# Mutating a minibinder against a Corynebacterium DUF4259 protein

The target was a DUF4259 domain-containing protein from Corynebacterium.

Target sequence: MSTWDDTVFADENNVDFLVECDELDERDLVRALQDACTVALNHATPGDADHTTGLCAATVAAIWAGAPFTSAEVADDHPLIRSHIGACPDSFQEVALQVLDGHLDATGEDAPDGLETYVEALS

Starting binder sequence: SAEEDLRRVLRRSRIFQVEAEILAEAIEARDPERIAEAADDSERARGFFLEAVREFREHSRERRRRGGN

The predicted pose of the binder on its target:
């Protein structure tokens, strides 16, 4: 059974994005994640690679804000996932909420398992 | 691969576009502190974008030497 975090982090486009993020220092990391969310909101449609990357970035924000996650192997491969737990920057959290809440609204009753929990963590 | 290179160029281009929009908003708001921050952020995003373009061009030249497309 796949939960939201397992699904979003397994996407091949998102794996490539996380690999790029692994090389960034703290300032560049936070900026890249926040900007990926903004791109998803303003310059992508659902199904686009940029929208999928925004979902990934917003999920990282939710984990930093305290959402429980089951993707232990992915978090081990990409330390950034755990690096700011308890310390999600406010502006990143705000844009990430818009991304995940918008996705939840768009999926309606077919929302993937666990997505609401991540939206709640950002609220 | 050439497809991976171009996807990275596109992603960084979109990020640079976002940072330029933030700068434009700061200028419209006439907020000197926001302008300075956004200008710096835009310059960093531009740097990442140009790096991706440079890498694409280098890999494309290498593919041509090996008989690639």
């Amino acid at each position: 059974m796949s939960t939201w975090d397992d699904t979003v982090f397994a996407d091949e486009n998102n794996v490539d994005f996380l690999v790029e993020c692994d090389e960034l220092d703290e300032r560049d990391l936070v900026r890249a994640l926040q900007d990926a969310c903004t791109v998803a909101l303003n310059h992508a449609t659902p199904g686009d690679a940029d929208h999928t990357t925004g979902l990934c970035a917003a999920t990282v924000a939710a984990i930093w804000a305290g959402a429980p996650f089951t993707s232990a192997e992915v978090a081990d491969d990409h330390p950034l996932i755990r690096s700011h737990i308890g310390a999600c920057p406010d502006s990143f959290q705000e844009v990430a909420l818009q991304v995940l809440d918008g996705h939840l609204d768009a999926t309606g009753e077919d929302a993937p398992d666990g997505l609401e929990t991540y939206v709640e963590a950002l609220s | 691969s050439a497809e991976e290179d171009l996807r990275r160029v596109l992603r960084r281009s979109r990020i640079f576009q976002v940072e330029a929009e933030i700068l434009a908003e700061a200028i419209e708001a006439r907020d000197p502190e926001r302008i300075a921050e956004a200008a710096d952020d835009s310059e960093r995003a531009r740097g990442f974008f140009l790096e991706a373009v440079r890498e694409f061009r280098e890999h494309s030249r290498e593919r041509r030497r090996r008989g690639g497309n």

All structures and outcomes here are computed predictions, with no experiments behind them.

## Asp40→Leu and Arg44→Glu

The starting binder served as the template for two mutations in helix 2. Asp40 had formed a salt bridge with target Arg27, while Arg44 had lain against that same arginine and paired with target Asp28.

Predicted affinity was essentially unchanged, and the template was kept. Leu40 made no steady contact, and Glu44 paired with target Arg31 but sat near the target's acidic Asp28. Binder Phe48 also lost its packing. The gains and losses may have cancelled out.

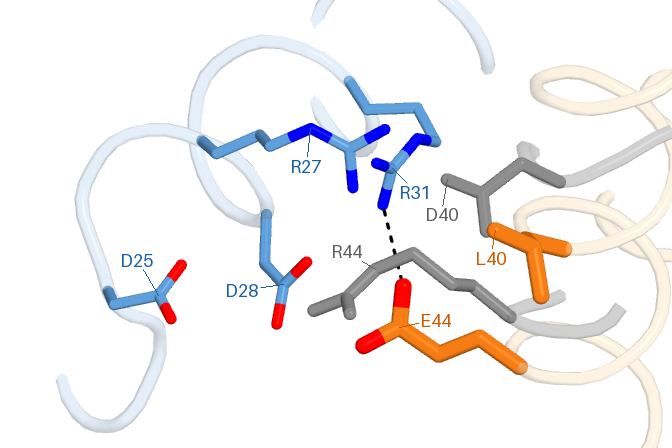
Arg44→Glu and Asp40→Leu, with old side chains in gray, new ones in orange, and target Asp25, Arg27, Asp28 and Arg31 in blue. Here and below, any dashes link polar atoms that lie close in one sampled model; the discussion ignores those that don't recur across predictions.

## Glu19→Asn and Asp40→Pro

Glu19, in helix 1, had paired with target Arg31 while resting against the like-charged target Asp35. This mutant replaced it along with Asp40, a partner of target Arg27.

The modelled interface deteriorated sharply, and the binder could not be placed reliably. Removing two salt bridges and putting proline in a helix could each have contributed.

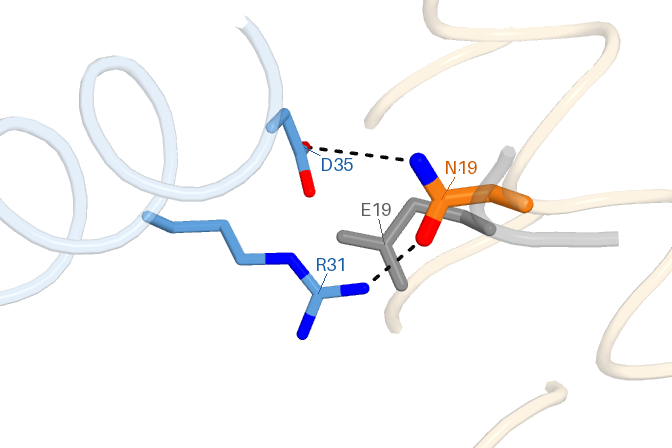
Glu19→Asn beside target Arg31 and Asp35.

## Gln17→Val, Val18→Asp and Arg34→Asp

In helix 1, Gln17 had leaned on target His43, and Val18 on target Thr38 and Val39. Arg34, in helix 2, had no regular contact with the target.

This mutant was expected to be a far weaker binder, and no trustworthy binding mode emerged. Burying a charge where Val18 had packed was a plausible cause, though the three mutations were not separated.

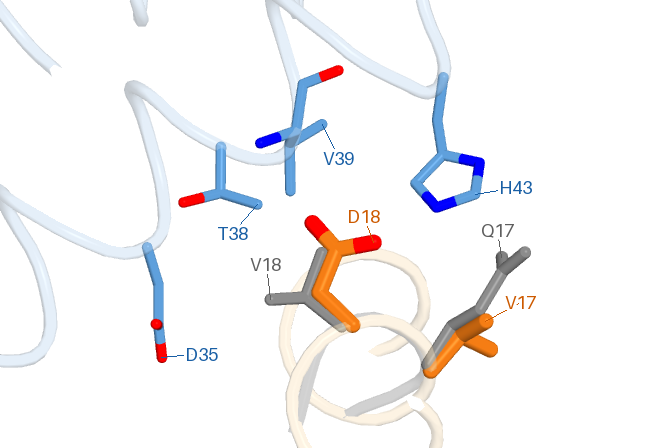
Val18→Asp and Gln17→Val, overlaid on the template's pose, with target Asp35, Thr38, Val39 and His43.

## Arg44→Tyr

Arg44 was next replaced alone. It had combined an attraction to target Asp28 with a close approach to the positive target Arg27.

The mutation was expected to reduce affinity. Tyr44 hydrogen-bonded to target Asp28 and touched target Arg31, while binder Arg12 lost its salt bridge to target Glu20. A neutral hydrogen bond was probably a poor substitute for the charge pair at position 44.

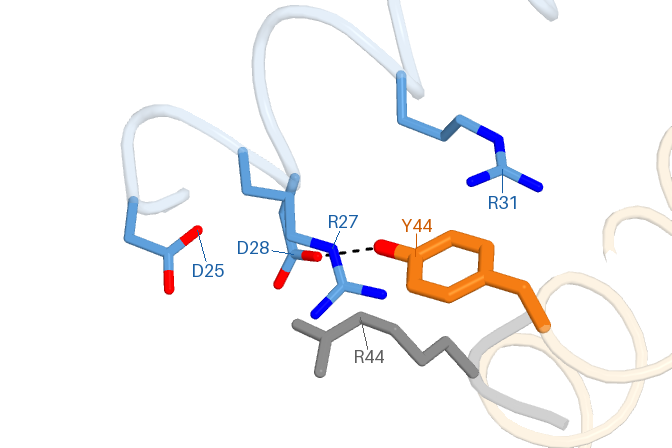
Arg44→Tyr among target Asp25, Arg27, Asp28 and Arg31.

## Glu19→Asn and Glu51→Arg

Here Glu19, which had paired with target Arg31, changed together with Glu51, a helix 2 residue without a steady target contact.

Affinity was predicted to fall steeply, and the binder's position became uncertain. Two unfavorable mutants now shared Asn19, suggesting that the acid there mattered, although each carried another mutation.

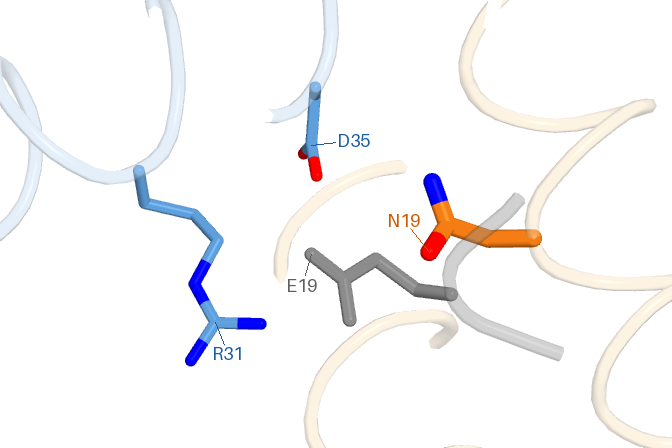
Glu19→Asn with target Arg31 and Asp35.

## Ile15→Asn and Glu19→Asp

Both of these helix 1 residues had rested against target Asp35, and Glu19 had also reached target Arg31.

The modelled interface improved, and this mutant became the template. Asp19 kept the salt bridge and, though still near target Asp35, no longer pressed against it. Asn15 maintained contact with that aspartate, and binder Val18 gained one. A polar neighbor and a shorter acid may have suited this charged patch, but neither mutation could be credited alone.

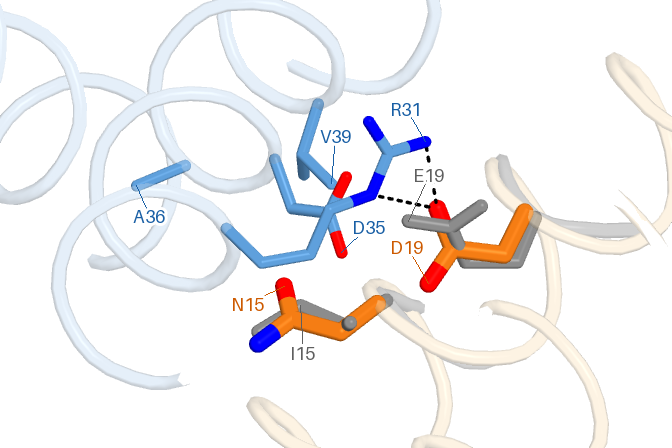
Glu19→Asp and Ile15→Asn facing target Arg31, Asp35, Ala36 and Val39.

## Glu4→Lys

Glu4, near the start of helix 1, made no steady contact in this template. In the starting binder it had sat close to target Asp16.

The charge reversal was expected to enhance affinity and was carried forward. Lys4 formed a salt bridge with target Asp16. As the only mutation, it accounted for the gain, most likely by offering a positive charge to an acidic surface.

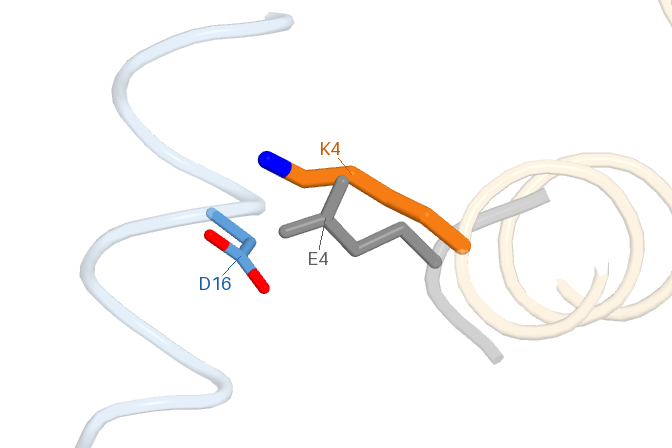
Glu4→Lys next to target Asp16.

## Arg44→Tyr on the Lys4 template

In the updated template, Arg44 still paired with target Asp28 and lay against target Arg27. Tyrosine was again substituted.

The result was expected to be a much weaker binder, with no dependable placement on the target. Seeing a loss in two backgrounds strengthened the inference that tyrosine fitted this site poorly.

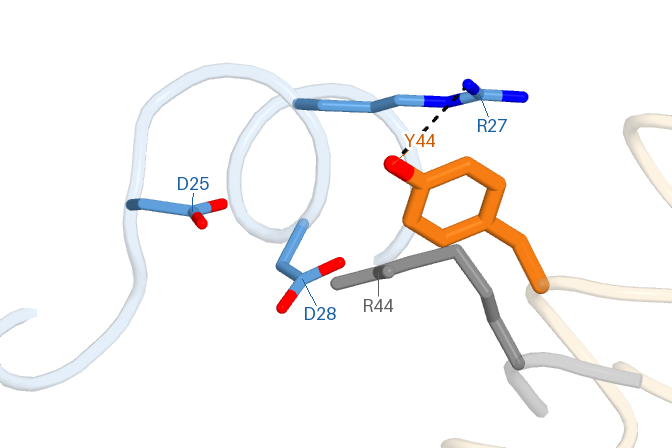
Arg44→Tyr near target Asp25, Arg27 and Asp28.

## Arg7→Lys and Asp19→Lys

Two salt-bridging residues of helix 1 became lysine: Arg7, which had paired with target Asp16, and Asp19, which had paired with target Arg31.

Together the mutations were expected to reduce affinity greatly. The complex was too uncertain for contacts to be read. Lys19 was the likelier cause, since it put a positive charge opposite target Arg31, whereas Lys7 preserved the original charge.

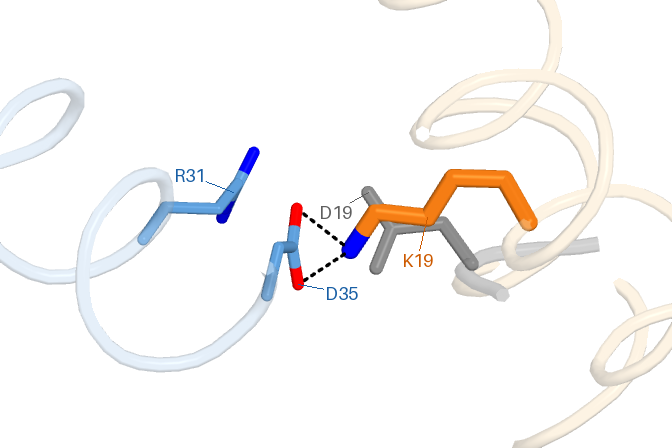
Asp19→Lys opposite target Arg31 and Asp35.

## Arg12→Trp and Asp19→Glu

Arg12, in helix 1, had formed a salt bridge with target Glu20. Asp19, paired with target Arg31, reverted to glutamate.

Expected to be a stronger binder, this mutant took over as the template. Trp12 settled against target Leu24 and Ala32, and Glu19 retained its charge pair. Binder Arg7 moved from target Asp16 to Ala49 and Asp50, and binder Arg11 gained a hydrogen bond to target Asn13. Covering a nonpolar patch with a large ring was a plausible benefit, though Trp12 was not tested alone.

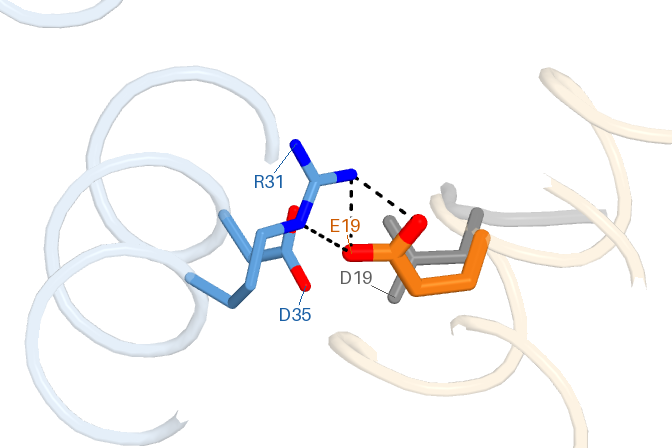
Asp19→Glu alongside target Arg31 and Asp35.

## Lys4→Arg and Val18→Asn

Lys4 had lain against target Asp16 in a salt bridge, and Val18 had nestled against target Thr38 and Val39.

The modelled interface deteriorated severely. Arg4 preserved the lysine's contacts. Asn18 hydrogen-bonded to the backbone of target Asp35 and still touched Thr38, but lost Val39. Binder Arg7 also returned to target Asp16. As with Asp18 earlier, a polar side chain probably could not replace valine's nonpolar packing.

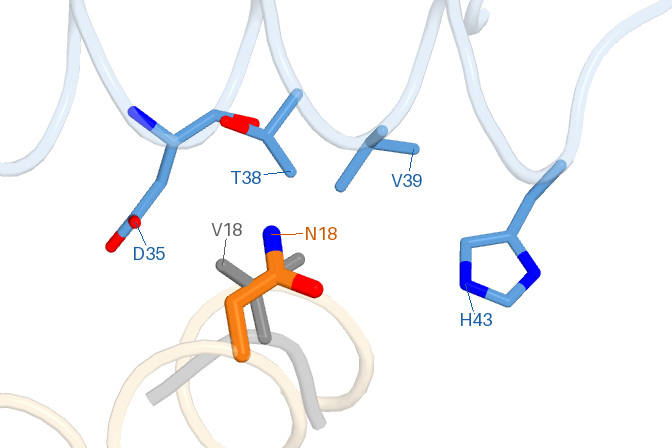
Val18→Asn with target Asp35, Thr38, Val39 and His43.

## Asn15→Arg and Glu19→Lys

This mutant put positive charges at two positions that had touched target Asp35. Glu19 had also been paired with target Arg31.

A large drop in affinity was predicted. Both new residues formed salt bridges with target Asp35, but the link from position 19 to target Arg31 was gone. The new pairs apparently could not offset that loss, or the cost of fitting a bulky arginine at position 15.

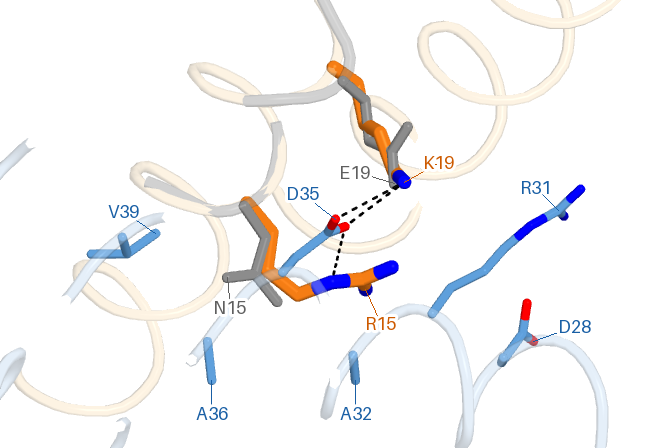
Asn15→Arg and Glu19→Lys amid target Asp28, Arg31, Ala32, Asp35, Ala36 and Val39.

## Leu10→Phe, Trp12→Leu and Glu19→Asn

In helix 1, Leu10 had lacked a steady partner, Trp12 had covered target Leu24 and Ala32, and Glu19 had paired with target Arg31.

This combination was expected to make a far weaker binder. Phe10 only grazed target Asp50, Leu12 made no lasting contact, and Asn19 exchanged the salt bridge for a hydrogen bond to target Asp35. Losing the ring and losing the acid probably both counted.

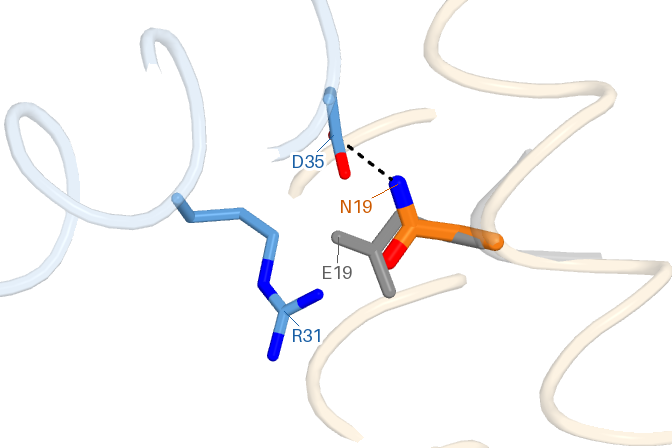
Glu19→Asn near target Arg31 and Asp35.

## Lys4→Arg and Arg11→Gln

Lys4 had paired with target Asp16. Two turns along the helix, Arg11 had engaged the target through a hydrogen bond to Asn13, packing against Phe17 and a salt bridge with Glu20.

The mutations were expected to reduce affinity sharply. Arg4 kept its salt bridge, while Gln11 retained only the contact with target Phe17. The lost polar interactions seemed the likeliest explanation, although Arg4, present in two unfavorable mutants, could not be cleared.

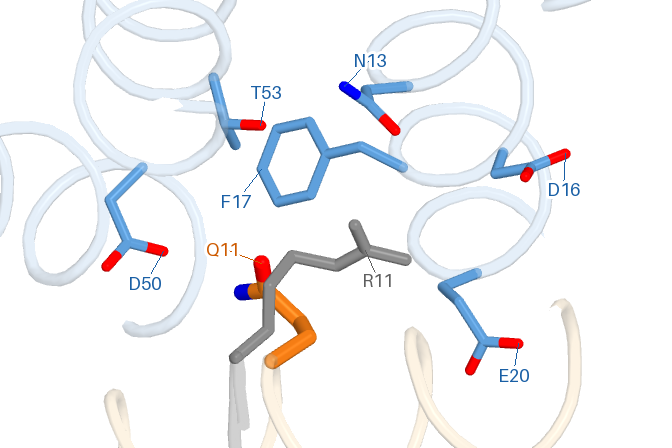
Arg11→Gln among target Asn13, Asp16, Phe17, Glu20, Asp50 and Thr53.

## Ile22→Asp

Ile22, further along helix 1, had only brushed target Arg31.

The modelled interface was about as good as before, so the template stayed. Asp22 found no steady partner, although binder Asp41 regained packing against target Arg31. The position was probably too peripheral for an added acid to help.

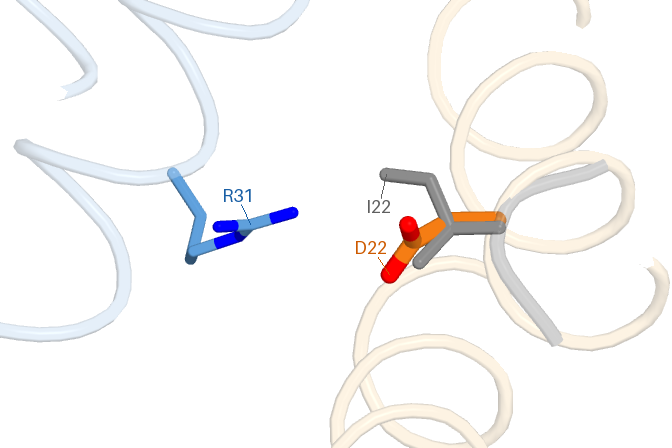
Ile22→Asp and target Arg31.

## Leu10→Lys, Asn15→Ile and Phe48→Leu

Leu10 had no regular target contact, Asn15 had rested on target Asp35, and Phe48, in helix 2, had covered target Leu24 and Asp28.

The modelled interface improved, and all three mutations were kept. Ile15 and Leu48 preserved their predecessors' contacts, and Lys10 just reached target Asp50. Binder Arg11 gained packing and a hydrogen bond with target Thr53, binder Arg7 returned to target Asp16, and binder Trp12 left target Leu24. Extra positive charge near an acidic surface may have helped, but the contacts did not single out a cause.

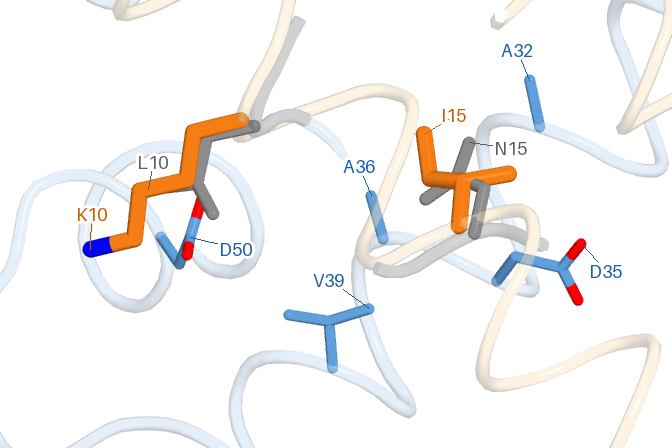
Asn15→Ile and Leu10→Lys with target Ala32, Asp35, Ala36, Val39 and Asp50.

## The best design and what the target favors

That last mutant was the best overall and was expected to be a much stronger binder than the starting design. It differed from the start by Glu4→Lys, Leu10→Lys, Arg12→Trp and Phe48→Leu, as positions 15 and 19 had reverted.

Final binder sequence: SAEKDLRRVKRWSRIFQVEAEILAEAIEARDPERIAEAADDSERARGLFLEAVREFREHSRERRRRGGN

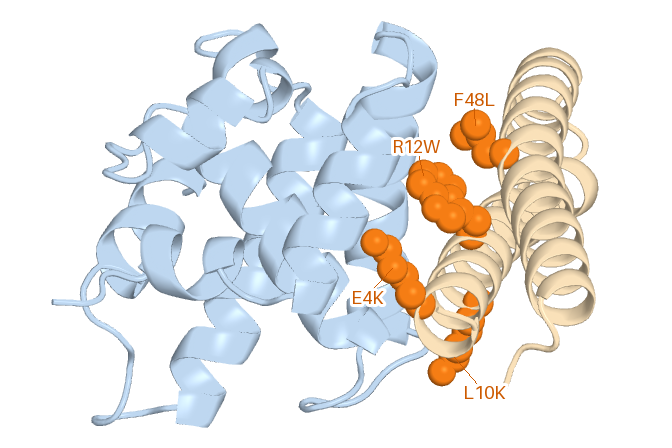
The final complex, with the target in pale blue, the binder in pale orange and side chains that differ from the start as orange spheres.

The predictions favored a binder whose helix 1 followed the target's changing surface. Its early turns did best with positive side chains: Lys4 and Arg7 for target Asp16, and Arg11 for target Glu20 and its neighbors. Nonpolar packing came from Trp12 on target Ala32 and Val18 on target Thr38 and Val39, while position 15 accepted isoleucine or asparagine. Position 19 favored either acid opposite target Arg31. Every mutant with asparagine or lysine there fared far worse, although none isolated that change.

In helix 2, Asp40 and Asp41 met the target's Arg27 and Arg31 patch, Arg44 paired with target Asp25 and Asp28, and leucine or phenylalanine at position 48 covered target Leu24. The predictions argued directly against tyrosine at 44. Less directly, through combined mutations, they argued against a polar residue at 18, glutamine at 11, leucine at 12, proline at 40, and giving up the acid at 19.